# Shaping a nanobody against a Pseudomonas antirepressor domain protein

The target was a Pseudomonas protein containing an antirepressor C-terminal domain, and the sequence used may represent only one domain of it.

Target sequence: MTHKCYRRDPAVNAVTDLVTDEQMLGAFQGTNFGHDDYRGLLAQGCIKALACWHQGHTLTTILQELRLISWNKPTGKIKVTAKGRHYIWLAFKGRPGV

Starting nanobody: DVQLVESGGGLVQAGGSLRLSCAASGFDDDQIVWYWGRQAPGKGREWVSGIRSDGDKTYYADSVKGRFTISRDNAKNTLYLQMNNLKPEDTALYYCARLALSPHPKLYWGQGTQVTVSS

Computed backbone of the complex, before any changes:
Amino acid sequence: MTHKCYRRDPAVNAVTDLVTDEQMLGAFQGTNFGHDDYRGLLAQGCIKALACWHQGHTLTTILQELRLISWNKPTGKIKVTAKGRHYIWLAFKGRPGV
Amino acid sequence: DVQLVESGGGLVQAGGSLRLSCAASGFDDDQIVWYWGRQAPGKGREWVSGIRSDGDKTYYADSVKGRFTISRDNAKNTLYLQMNNLKPEDTALYYCARLALSPHPKLYWGQGTQVTVSS
Repeated sequence: MTHKCYRRDPAVNAVTDLVTDEQMLGAFQGTNFGHDDYRGLLAQGCIKALACWHQGHTLTTILQELRLISWNKPTGKIKVTAKGRHYIWLAFKGRPGV
Repeated sequence: DVQLVESGGGLVQAGGSLRLSCAASGFDDDQIVWYWGRQAPGKGREWVSGIRSDGDKTYYADSVKGRFTISRDNAKNTLYLQMNNLKPEDTALYYCARLALSPHPKLYWGQGTQVTVSS
């Protein structure tokens, strides 16, 4: 099987496997969010997209650029992609024990 | 079945305070993040605050920082939002939400509790 619909790759174990640090830093180049926790902004942005919560145009553009969401600007519709859902899962899967 | 039930809303004058509660049931202990959101009449849904279930790190929208405090009681499986110095623009339906990861990421939320702030 050389082609599949999107499926979780067993070798993908970290958010950096889906969005490398280079890709992330490139997408945030020239922005000013007042801090540099870009991994936090990506995770929060994916959650806000999943919840249909409002978020700013700059971060929405970054999420689309990284293919974590799909954004139809004429209709305003935003959907979290399969990659974006996988990103959320990886970002939160390591919940510490109590 | 999972349930989230909000309470504590009502009518309050500007400058006043309210404490919202969100009781959860039907979830396992592996909760990741709790959220409060709100929706004002005729407007889109807005994130208000969040707290991770595995710690006390809290997060707030700029519009509520310094006035609202999110907290949780794991023994009671309950999320709280203390709202102080309320303003008319805080008028909205307030709802809690919880992120579930398996089998894939999904948010659950309740029906909400109405908060109305009069001048």

Residues are numbered sequentially along each chain, not by an antibody scheme. Every structure and every verdict on binding came from a computed prediction of the interface, not from measurement.

The site on the target was a largely hydrophobic surface formed by two helical stretches, one bearing Ile47, Leu50 and Ala51, the other Arg85, Ile88, Trp89 and Phe92. Adjoining loops supplied Trp53 and Arg95. The starting nanobody met this surface with CDR1, CDR3 and several framework residues, and it served as the first working design.

## The binding loops and the helical surface

Trial 1, D30Q/L99Y/L101W/P105F, scored far below the working design. The binder's Asp30 had formed a salt bridge with target Arg95, while Leu99, Leu101 and Pro105 of CDR3 covered target Ile47, Ile88, Trp89 and Phe92. The variant could not be placed reliably. Three new aromatic side chains may have overcrowded the surface.

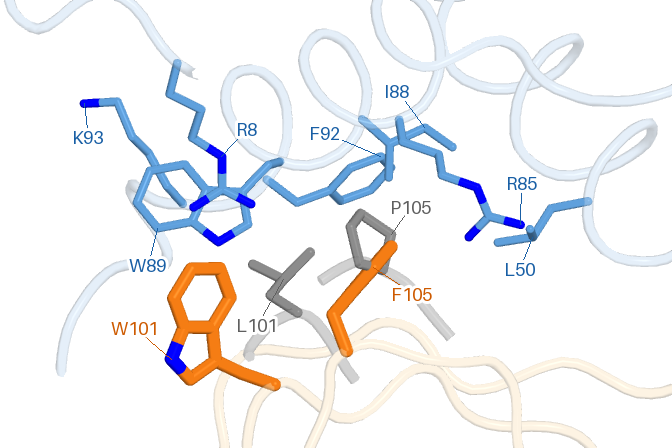
P105F and L101W are overlaid on the earlier pose near target Arg85, Trp89 and Phe92, with old side chains gray, new ones orange and target residues blue. Throughout, dashed lines are the polar contacts of just the one model drawn; only those that persist from model to model count as bonds in the text.

With Y35H/L99G/S102T/K106D, in trial 2, predicted binding was much weaker. Binder Tyr35 had rested against target Ile47 and Trp53, and binder Leu99 against Ile47 and Phe92; the other two positions made little or no contact. No dependable pose emerged, plausibly because histidine and glycine offered less hydrophobic surface.

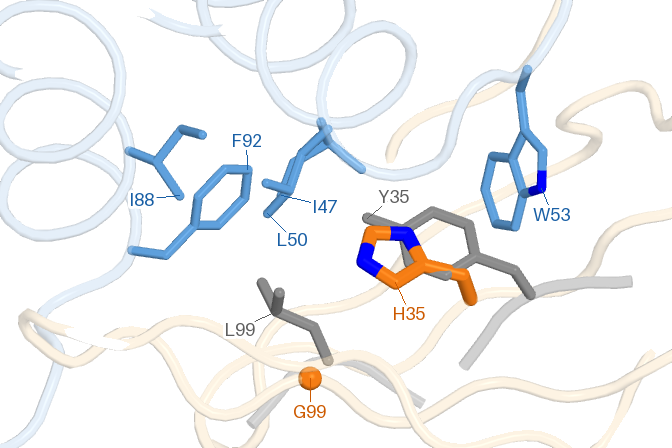
Y35H and L99G are shown with target Ile47, Trp53 and Phe92.

In trial 3, D30S/T58I/H104D/P105L came out about level and was not kept. The binder's Ser30 lost the salt bridge, and its Ile58 made no lasting contact. In CDR3, Asp104 took over the backbone hydrogen bond to target Arg85, while Leu105 lay against target Arg85 and Ile88. Some packing was lost elsewhere, with no clear net cost.

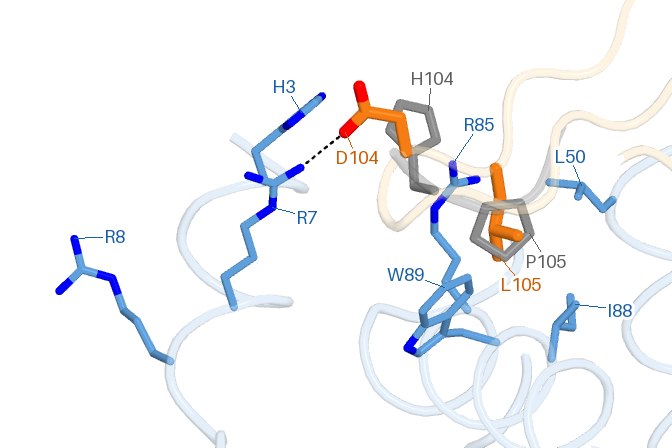
P105L and H104D appear beside target Arg85, Ile88 and Trp89.

Trial 4 introduced Q31D/R52E/D54W/P105L and scored above the working design. In CDR2, Arg52 had only grazed target Phe92 and Arg95, whereas Glu52 formed a salt bridge with that arginine. Binder Trp54 lay against target Arg95 and Pro96, where aspartate had made no steady contact. The binder's Leu105 touched target Leu50, Arg85 and Ile88, and its Asp31 stayed free.

The pose shifted, pairing binder Lys57 with target Asp37 and bringing binder Tyr35 and Tyr59 to target Gln44. A better charge match and added packing in CDR2 probably helped, although no mutation was isolated. All four were carried forward.

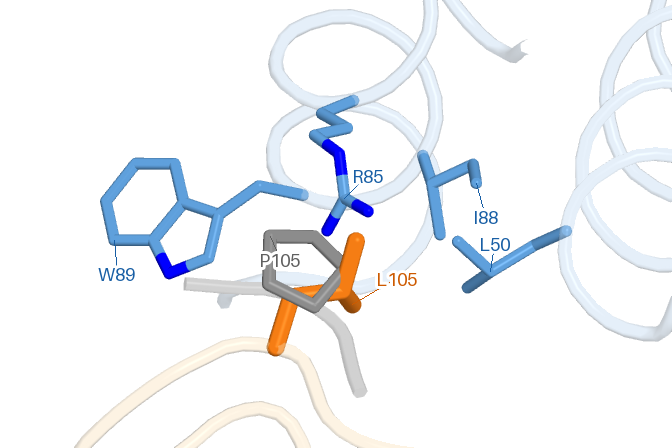
P105L is shown among target Leu50, Arg85, Ile88 and Trp89.

## CDR1 and CDR2 around target Phe92 and Arg95

V33L/W54G/K57R/S102T, in trial 5, came out far behind the new working design in the prediction. Glycine removed the ring that had covered target Arg95 and Pro96, while the binder residues facing target Phe92 and Asp37, Val33 and Lys57, both grew. Without a reliable pose, these effects could not be separated.

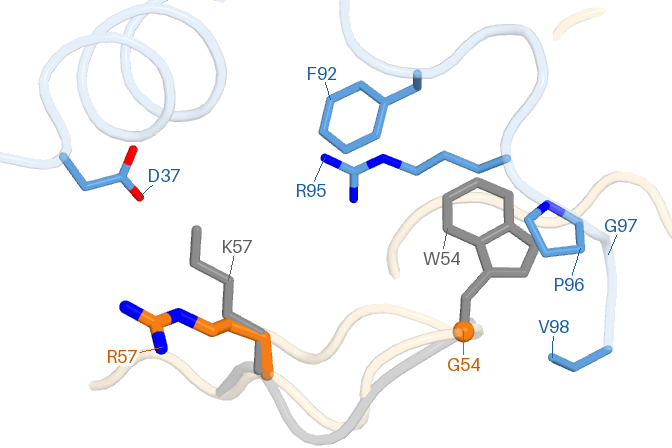
W54G and K57R are overlaid on the earlier pose near target Asp37, Arg95 and Pro96.

Trial 6 made the single mutation I32T, and predicted binding was stronger. Threonine touched target Phe92 as isoleucine had, so the local contact did not explain the gain. Elsewhere, binder Glu52 gained a hydrogen bond to target Gln44 and binder Leu99 reached Ile88 and Phe92, although binder Leu105 left Leu50. A smaller, more polar CDR1 side chain may have let the neighboring loops settle. Thr32 joined the working design.

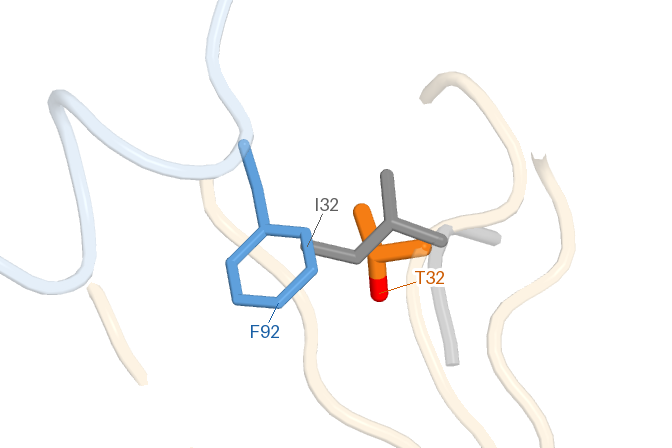
I32T is shown beside target Phe92.

In trial 7, T32L/Y35L/W54I/L99I scored far lower. Leucine could not supply the hydrogen bond from binder Tyr35 to target Gln44, and isoleucine lacked the broad face that binder Trp54 presented to Arg95 and Pro96. The other mutations reshaped side chains touching target Phe92. The complex was too uncertain to show which mattered.

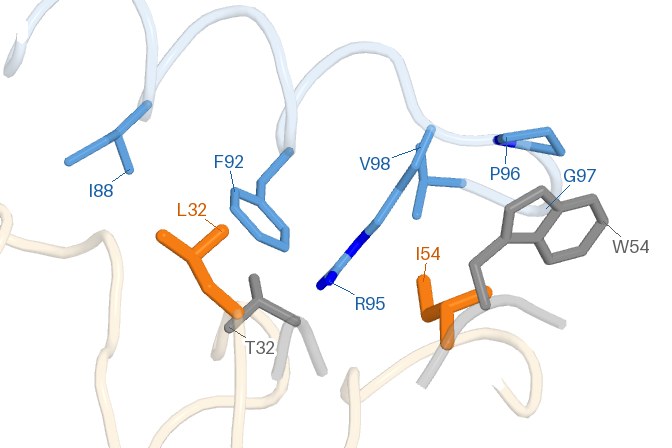
W54I and T32L appear with target Phe92, Arg95 and Pro96.

V33L alone, in trial 8, fell far behind in the prediction. Leucine still touched target Phe92, but binder Thr32 lost that ring, and target Gln44 lost its packing with binder Tyr35 and its hydrogen bond to Glu52. New contacts from binder Arg45 and Trp54 did not compensate. One extra carbon apparently sufficed to disturb the surrounding fit.

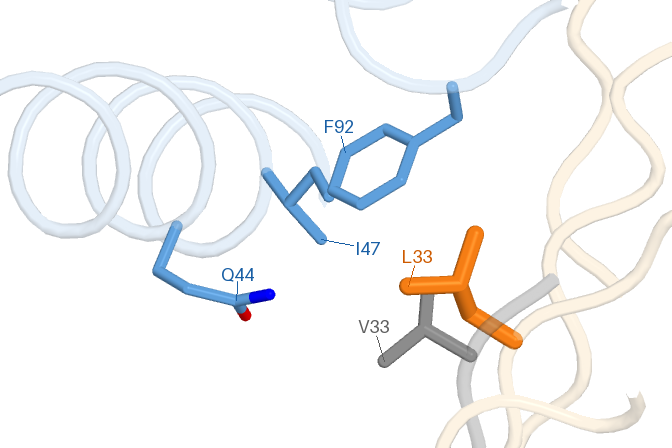
V33L is shown with target Gln44, Ile47 and Phe92.

Trial 9 combined T32Y/E52N/W54D/L107F, and predicted binding weakened greatly. The CDR2 mutations removed the charge of Glu52 and the ring of Trp54, both partners of target Arg95. The others placed aromatic rings where smaller residues had met target Phe92 and Ala51. Either pair could have been responsible, as no credible pose was found.

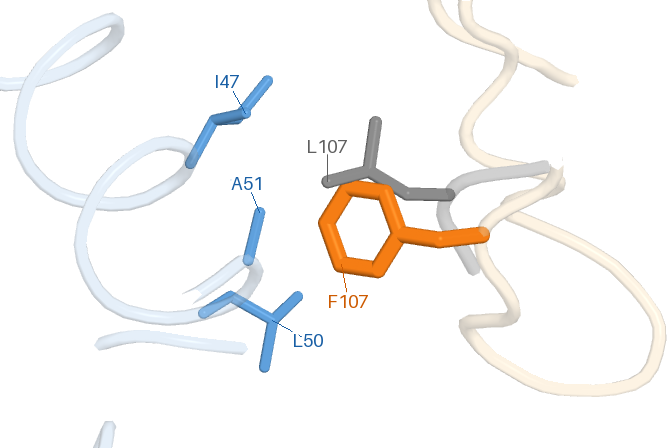
L107F appears beside target Ile47, Leu50 and Ala51.

Trial 10, D30S/T32Y/W54D/L107F, scored far below the working design. Binder Phe107 reached target Leu50, Ala51 and Trp53, where leucine had touched only Ala51, but the other new residues made no steady contact. The pose moved, and binder Tyr35 and Glu52 lost their hydrogen bonds to target Gln44. Broader packing at one spot, even with a new salt bridge from binder Asp31 to target Lys93, seemingly could not offset those losses.

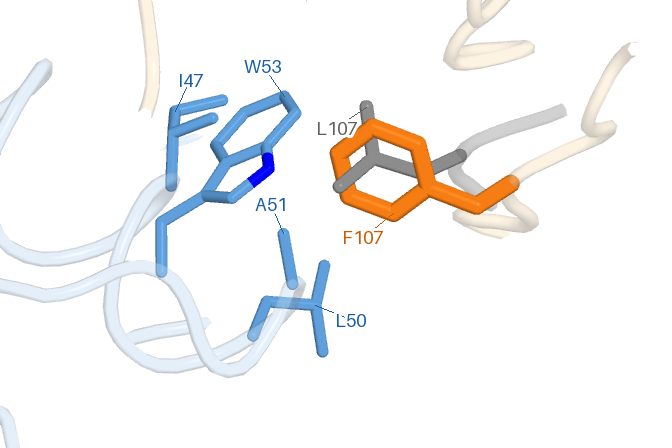
L107F is shown with target Leu50, Ala51 and Trp53.

With D30E/E52W/Y59Q/L101V, trial 11 came out far behind in the prediction. Tryptophan could not reproduce the salt bridge from binder Glu52 to target Arg95, and glutamine removed the ring resting on target Gln44. Valine shortened a CDR3 side chain that had spanned target Trp89, Phe92 and Lys93. These remained possible causes only, because the variant had no trustworthy pose.

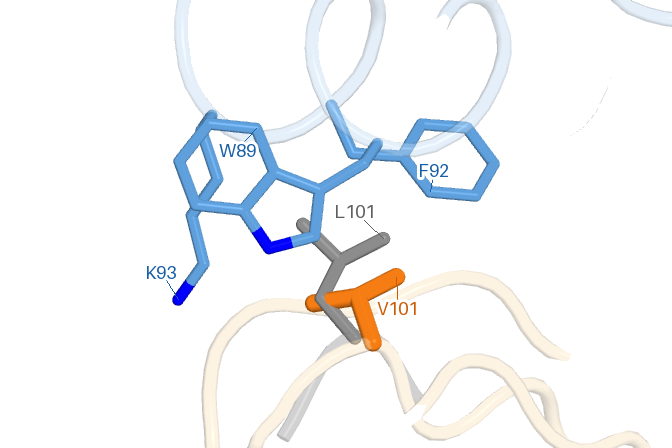
L101V appears with target Trp89, Phe92 and Lys93.

## CDR2 beside target Gln44 and Asp37

In trial 12, Y59G made predicted binding much weaker. Binder Tyr59 had leaned on target Gln44, and glycine left nothing in its place. The pose shifted, separating binder Tyr35 from Gln44 and binder Thr32 from target Phe92. The tyrosine therefore appeared to brace the interface beyond its own contact.

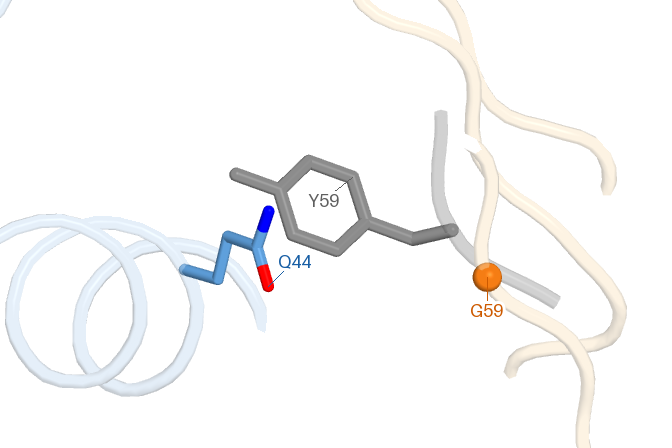
Y59G is shown beside target Gln44.

Trial 13, K57R, scored below the working design. Arginine preserved the salt bridge to target Asp37 but brought its positive charge close to target Arg95. Repulsion between the two arginines was a likely cost of this otherwise conservative mutation.

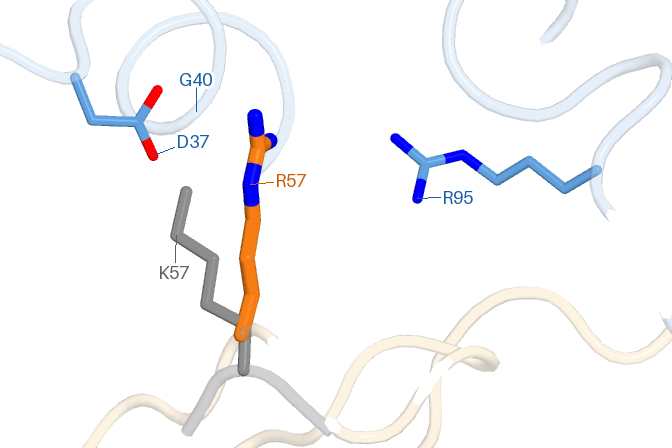
K57R appears with target Asp37, Gly40 and Arg95.

K57Q, in trial 14, came out far behind in the prediction. Neutral glutamine lost the bridge to target Asp37, and contacts with target Gln44 and Ile88 also lapsed. Together, the two substitutions suggested that this position needed a positive charge and that lysine placed it better than arginine.

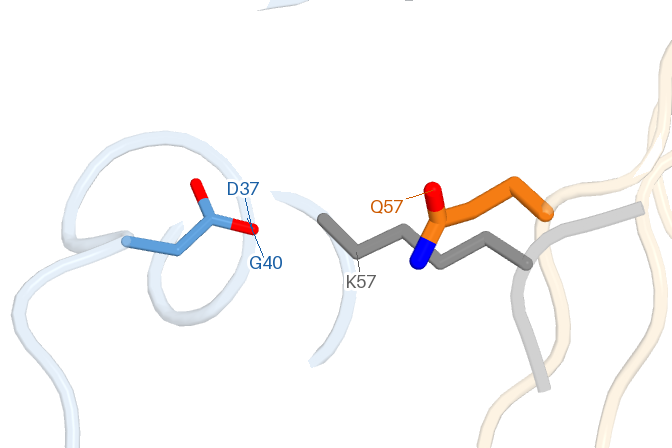
K57Q is shown with target Asp37 and Gly40.

## Contacts across the three CDRs

Trial 15 brought together T32I/Y35N/E52N/Y59H and scored far lower than the working design. In a shifted pose, binder Ile32 only brushed the target, and Asn35 kept target Trp53 but lost Gln44 and Ile47. Binder Asn52 hydrogen-bonded to the backbone of target Phe92, and binder His59 moved onto that same residue. Both CDR2 salt bridges disappeared, suggesting that the new contacts were a poor substitute for the earlier polar network.

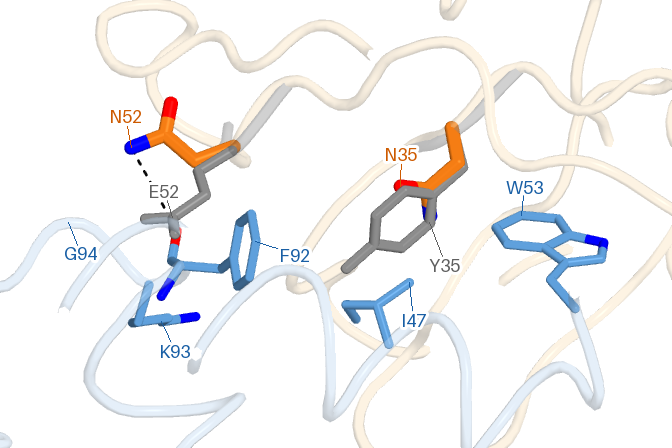
E52N and Y35N are shown near target Ile47, Trp53 and Phe92, with the old binder overlaid on the new pose.

For E52N/W54D/D56S/K57R, in trial 16, predicted binding was far weaker. Binder Asp56 had been free, but the other positions had engaged target Asp37, Gln44, Arg95 and Pro96. The variant found no convincing placement. K57R had been unfavorable alone, and removing the glutamate and tryptophan probably added to the cost.

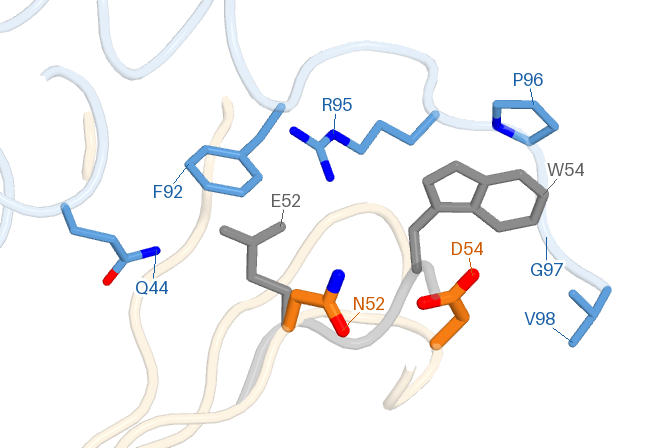
E52N and W54D are overlaid on the earlier pose near target Gln44, Arg95 and Pro96.

In trial 17, T32I/L101M/L105V/L107Y fell far behind in the prediction. It reversed the favorable mutation at binder position 32 and replaced three CDR3 leucines that had covered the target from Ala51 across to Ile88 and Phe92. Side-chain shape may have mattered as well as hydrophobicity, but no reliable pose was available to support this.

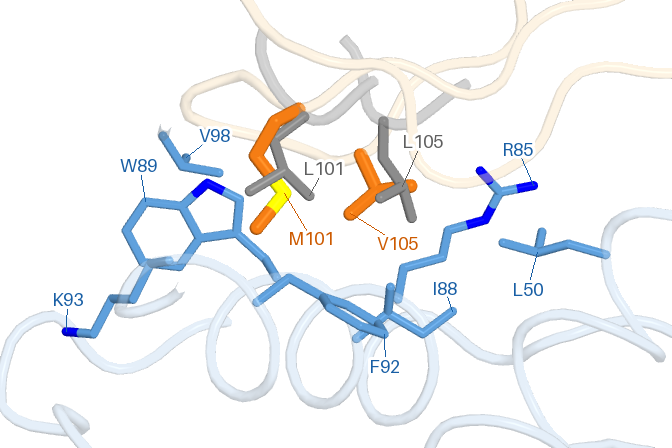
L101M and L105V appear with target Arg85, Ile88, Trp89 and Phe92.

## The interface as a whole

The best design was that of trial 6, carrying Q31D/I32T/R52E/D54W/P105L. It scored far above the starting nanobody, and its interface was predicted with moderate confidence.

Final sequence: DVQLVESGGGLVQAGGSLRLSCAASGFDDDDTVWYWGRQAPGKGREWVSGIESWGDKTYYADSVKGRFTISRDNAKNTLYLQMNNLKPEDTALYYCARLALSPHLKLYWGQGTQVTVSS

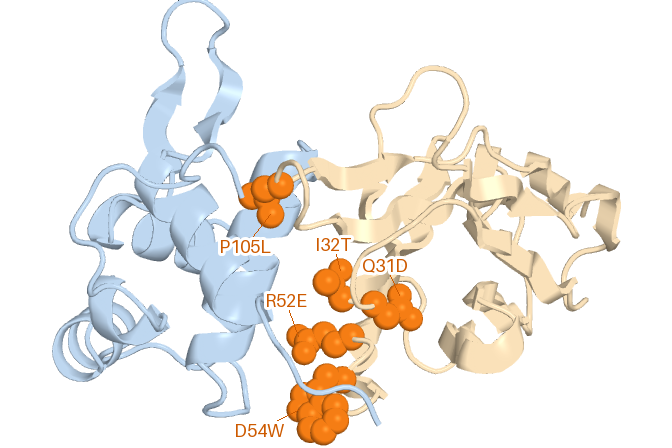
The final complex is shown with the target pale blue, the binder pale orange and the side chains that differ from the start as orange spheres.

The predictions favored a hydrophobic center bordered by well-placed polar groups. Binder leucines 99, 101, 105 and 107 covered the target helices, and framework Trp47, Tyr95 and Trp109 met target Trp53. Beside target Phe92, the compact Thr32 and Val33 of CDR1 were preferred to larger side chains. At the border, the favored binder offered Glu52 and the flat ring of Trp54 to target Arg95, Lys57 to target Asp37, and tyrosines 35 and 59 to target Gln44.

Single mutations supported the choices at binder positions 32, 33, 57 and 59; the rest were inferred from contacts and combined mutations. The predictions argued against adding bulk beside target Phe92, bringing positive charge near target Arg95, leaving target Asp37 without a charged partner, or removing the aromatic support around target Gln44.